The starting design is a 125-residue nanobody that sits on the Arabidopsis thaliana BTB/POZ domain-containing protein At4g08455 mainly through CDR3, which lies against a group of target helices.

Target sequence: MRCISCREEYLPRNAGTCKECYVEAGETEEELKREIDDLKAKVAFLRLSSSLDHGTSSTSRSFTDVVLIASEDNAGSPPIPAHKSVLVSRSPVFKAMLENEMEESLSGTIKISDVSYDALRTFVYYLYTAEACLDEQMACDLLVMSEKYQVKHLKSYCERFLVTKLSPDNSLMTYAFAHQHNAKHVLDAALSQIVENMDKLTKREEYMELVEKDPRLIVEIYEAYLSKQVNTAAGGTSTSKTS

Starting nanobody: EVQLVESGGGLVQPGGSLRLSCAASRFTFSMHAMYWVRQAPGKGLEWVSEITKDGRATKYPDSVKGRFTISRDNAKNTLYLQMNSLRPEDTAVYYCAAGSIRPFPSGTKQHFTDRGQGTLVTVSS

Binder residues Ile101 to Phe104 cover a largely nonpolar patch around target Cys140, Met173 and Phe177, while the backbones of binder Met31, Gly99 and Ile101 hydrogen-bond to target Gln180. Numbering is sequential along each chain, and substitutions are always in the binder. Every structure and effect on binding described here is computed, not measured.

The first mutant, p.Ser100His/p.Ile101Ser, takes the starting design as its parent sequence. Ser100 only grazes target Val144, Gln180 and His181, whereas Ile101 rests against target Ala176, Phe177 and Gln180. Predicted affinity falls. The nanobody cannot be placed reliably, perhaps because serine gives up nonpolar contact or histidine crowds the loop.

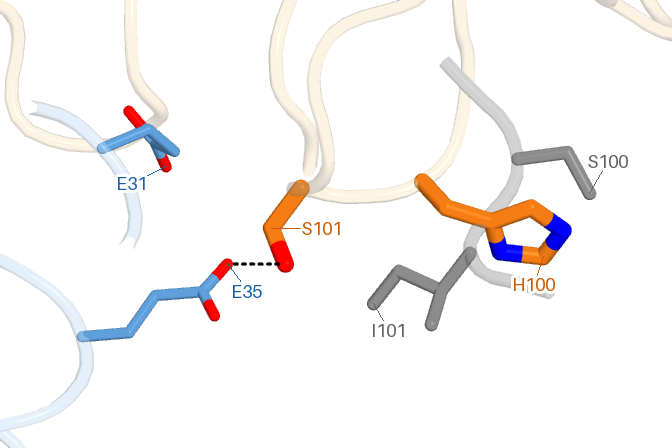
The p.Ser100His/p.Ile101Ser site, with the parent overlaid on the mutant pose, old side chains gray, new ones orange, and target Glu31 and Glu35 blue. Throughout, dashed lines are the polar contacts of just the one model drawn; some don't hold up in repeat predictions, and the text doesn't count them.

In p.Ile101Ala/p.Arg102His, the same isoleucine changes along with Arg102, which contacts target Cys140 and Phe177 and forms a salt bridge with Asp141. The pair lowers predicted affinity, and no dependable pose emerges. Alanine would cover less surface, and the shorter, mostly neutral histidine is unlikely to preserve the salt bridge.

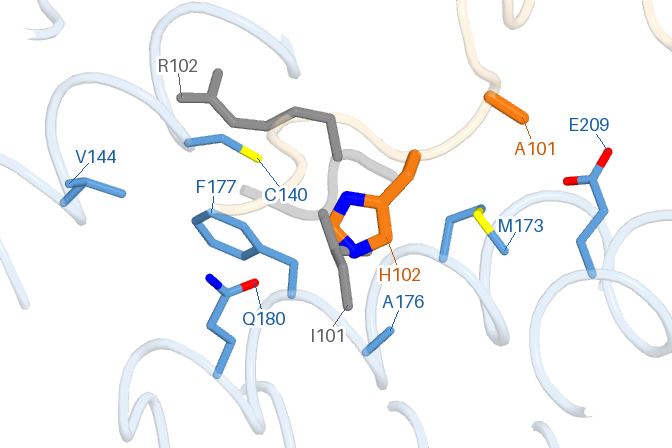
View of p.Ile101Ala/p.Arg102His with target Cys140, Ala176, Phe177 and Gln180.

Mutant p.Ile101Glu/p.Asp114Asn replaces the isoleucine beside target Phe177 and the binder aspartate that pairs with target Lys148. Here predicted affinity drops, leaving the binding mode uncertain. Burying a carboxylate against nonpolar residues and losing an ion pair could each contribute.

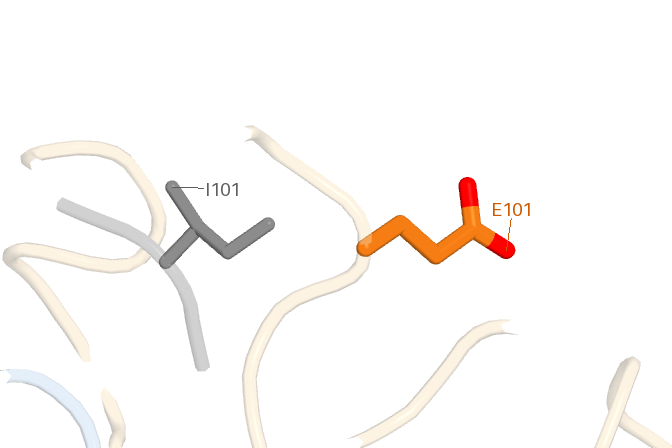
The p.Ile101Glu site, with the parent overlaid on the mutant pose.

The same two positions, facing target Phe177 and Lys148 respectively, change in p.Ile101Val/p.Asp114Tyr. Predicted affinity rises, and this becomes the parent sequence. Val101 lies against target Met173, Ala176 and Phe177 and keeps the backbone hydrogen bond to Gln180, suggesting that a compact hydrophobic residue suits the site. Tyr114 gives up the salt bridge and merely brushes target Asp114, with which binder Phe112 loses contact. Neither substitution can be credited alone.

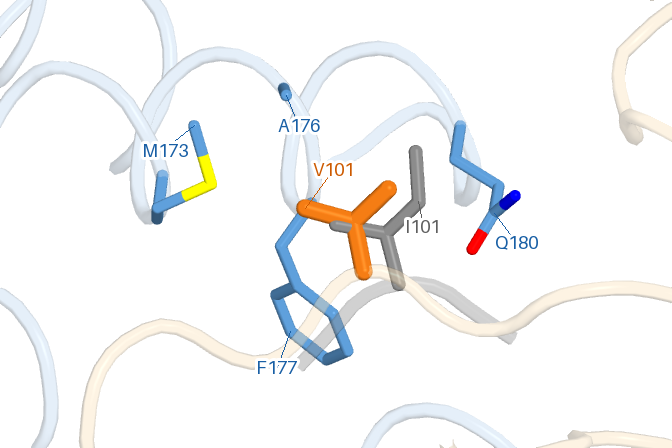
Substitution p.Ile101Val among target Met173, Ala176, Phe177 and Gln180.

With p.Phe112Trp/p.Tyr114Asp, a larger ring replaces Phe112, now without a steady partner, and aspartate replaces the tyrosine near target Asp114. Predicted affinity falls sharply. No reliable pose results, and the sparse contacts of the old residues do not explain so large a loss.

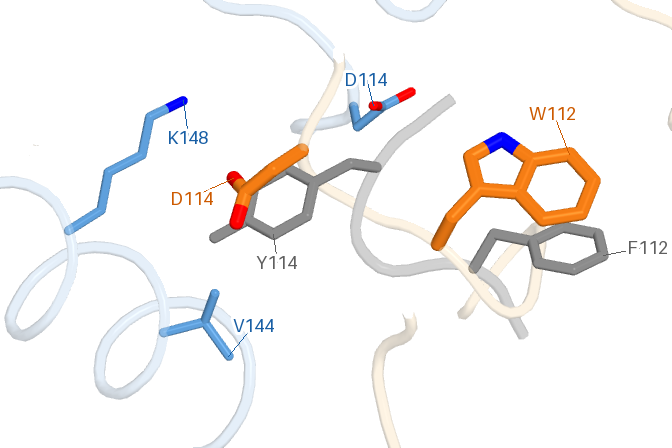
The p.Phe112Trp/p.Tyr114Asp positions beside target Asp114, Val144 and Lys148.

Mutant p.Thr113Ser/p.Tyr114Asp combines that reversion with removal of a methyl group from Thr113, which lightly touches target Asp114, Val144, Gln180 and His181. A large fall in predicted affinity follows, with no trustworthy placement. Threonine's branching may steady the loop, but the reversion could equally be responsible.

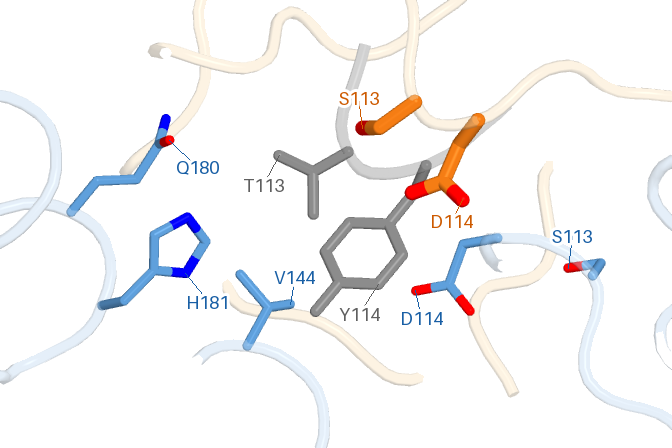
View of p.Thr113Ser/p.Tyr114Asp with target Asp114, Val144, Gln180 and His181.

In p.Val101Leu/p.Tyr114Asp, the reversion accompanies a longer side chain where valine meets target Met173, Ala176 and Phe177. Predicted affinity drops steeply, and the pose is unresolved. Leucine may have an unsuitable shape, though size alone is an unlikely cause because isoleucine fits in the starting design.

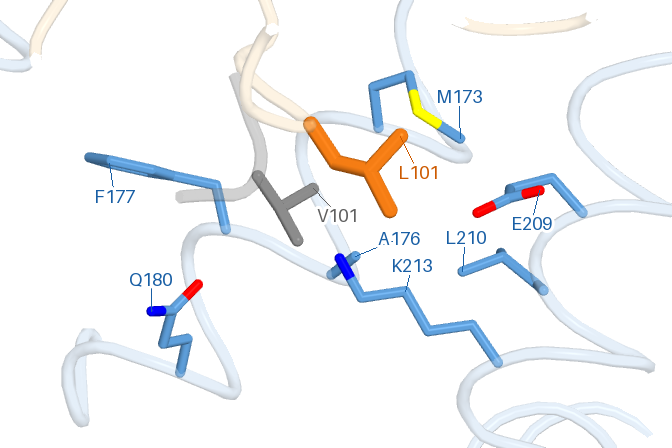
Substitution p.Val101Leu near target Met173, Ala176, Phe177 and Gln180.

Two marginal contacts are altered in p.Ser100Asn/p.Tyr114Asp, the serine's with target Gln180 and the tyrosine's with target Asp114. Predicted affinity ends far below that of the parent sequence. Without a credible pose, any crowding by asparagine remains conjecture.

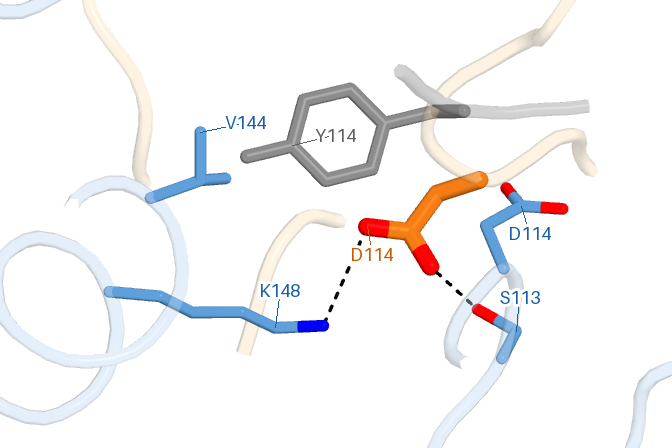
The p.Tyr114Asp site with target Ser113, Asp114, Val144 and Lys148.

Mutant p.Pro103Ala/p.Tyr114Asp joins the reversion to replacement of a proline nestled against target Cys140, Thr174 and Phe177. The fall in predicted affinity is large, and the complex is poorly defined. Alanine would sacrifice both rigidity and contact area. However, every mutant restoring Asp114 fares similarly, so the shared loss of tyrosine may matter more than the accompanying changes.

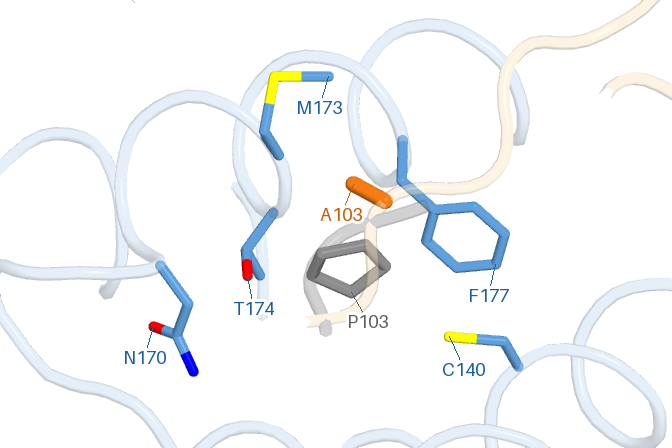
Substitution p.Pro103Ala among target Cys140, Met173, Thr174 and Phe177.

In CDR2, p.Thr52Ser/p.Lys53Gln/p.Ala57Tyr changes a threonine touching target Lys213, a lysine salt-bridged to target Asp214, and an alanine with no stable contact. Together they raise predicted affinity, and all three enter the parent sequence. Ser52 and Gln53 keep the same neighbors, although the salt bridge goes, and Tyr57 reaches target Glu212 and Lys213. Elsewhere, the backbone of binder Ser30 bonds to target Arg216, binder Val101 gains packing against target Gln180, and binder Arg115 loses a salt bridge to target Asp73. The added aromatic surface is a plausible cause, though it is not tested separately.

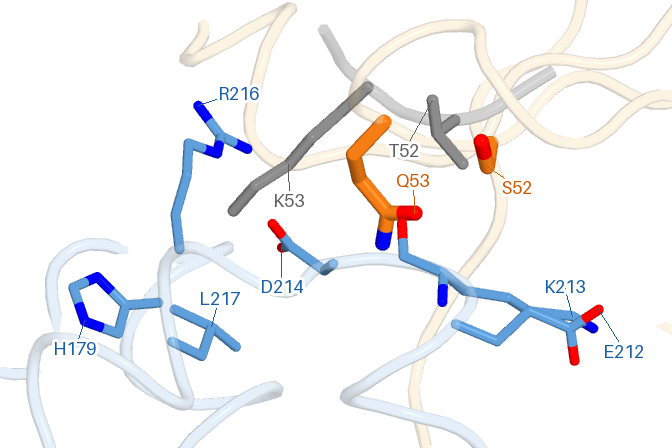
View of p.Thr52Ser/p.Lys53Gln with target Glu212, Lys213, Asp214 and Arg216.

The single substitution p.Met31Lys affects a CDR1 residue that leans on target His179 and bonds through its backbone to target Gln180. Predicted affinity rises, and the lysine is carried forward. It retains both interactions, packs against Gln180, and adds hydrogen bonds to the target's His179 backbone and Asn182. Binder Arg102 regains contact with target Phe177, while binder Ser30 loses its bond to target Arg216. Lysine probably suits this polar edge because it offers a methionine-like chain tipped with a hydrogen-bond donor.

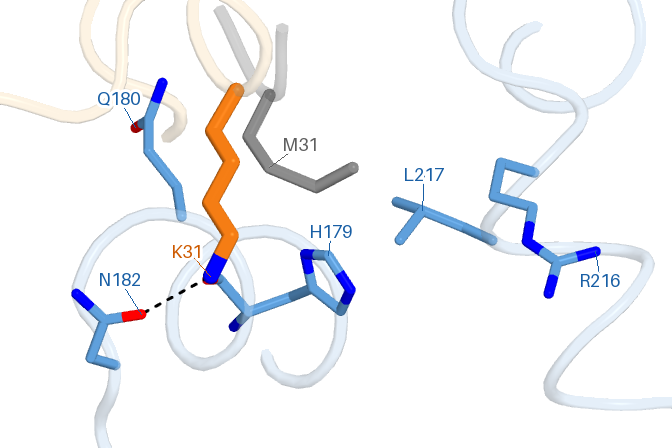
Substitution p.Met31Lys beside target His179, Gln180 and Asn182.

Mutant p.Thr113Trp/p.Tyr114His alters a threonine skimming target Val144, Lys148 and His181, and a tyrosine that by now rests on Lys148. This combination lowers predicted affinity. Trp113 packs against all three target residues, and both its backbone and His114 hydrogen-bond to Lys148. Binder Glu1 and Ser30 also gain contacts. However, binder Gly99 loses its bond to target Gln180, and binder Arg102 leaves target Cys140 and Phe177, suggesting that the peripheral gains come at the expense of the central interface.

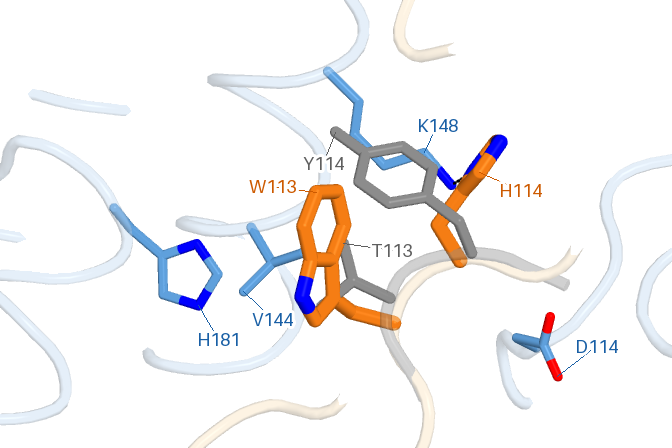
The p.Thr113Trp/p.Tyr114His positions with target Asp114, Val144, Lys148 and His181.

In p.Pro103Trp/p.Thr113Val, the lightly engaged threonine changes along with the proline seated on target Cys140, Met173, Thr174 and Phe177. Predicted affinity falls markedly, with no convincing pose. Valine is close to threonine in size, so the bulky tryptophan is the likelier cause.

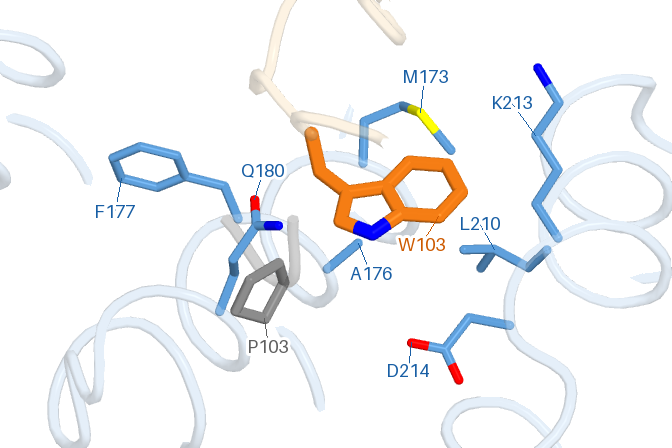
The p.Pro103Trp site near target Met173, Ala176 and Phe177, with the parent overlaid on the mutant pose.

Mutant p.Gln53Arg/p.Pro103Leu/p.Phe104Tyr replaces that proline, the glutamine against target Asp214, and a phenylalanine that contacts target Glu136, Cys140, Leu162 and Asn170 and bonds through its backbone to Gln137. There is a steep fall in predicted affinity, and the nanobody's position is uncertain. Leucine may disturb the loop's shape, or the tyrosine hydroxyl may fit poorly, but the three effects cannot be separated.

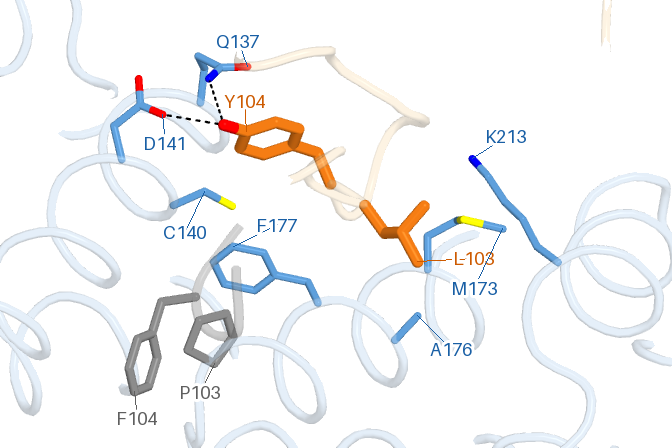
View of p.Pro103Leu/p.Phe104Tyr near target Gln137, Cys140, Met173 and Phe177, with the parent overlaid on the mutant pose.

The best design overall carries p.Met31Lys/p.Thr52Ser/p.Lys53Gln/p.Ala57Tyr/p.Ile101Val/p.Asp114Tyr. Its predicted affinity is far above that of the starting design, and its interface is modelled with moderate confidence.

Final nanobody: EVQLVESGGGLVQPGGSLRLSCAASRFTFSKHAMYWVRQAPGKGLEWVSEISQDGRYTKYPDSVKGRFTISRDNAKNTLYLQMNSLRPEDTAVYYCAAGSVRPFPSGTKQHFTYRGQGTLVTVSS

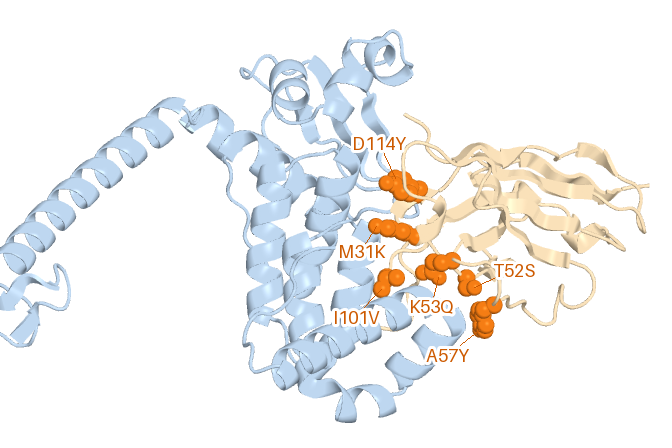
The final complex, with the target pale blue, the binder pale orange, and side chains differing from the start shown as orange spheres.

The predictions favor a CDR3 that covers the target's Cys140/Phe177 patch with a compact hydrophobic residue at 101, arginine at 102 to pair with target Asp141, proline at 103 and phenylalanine at 104. Backbone hydrogen bonds from binder positions 31, 99 and 101 hold target Gln180. Around this core, lysine at 31 has the clearest individual support, while tyrosine at 57, against target Glu212 and Lys213, and at 114, against target Lys148, are favored in combination with other changes. The predictions disfavor polar or very small residues at 101, replacement of binder Arg102 or Pro103, a bulky ring at 113 and a return to aspartate at 114, although each appears only alongside other substitutions.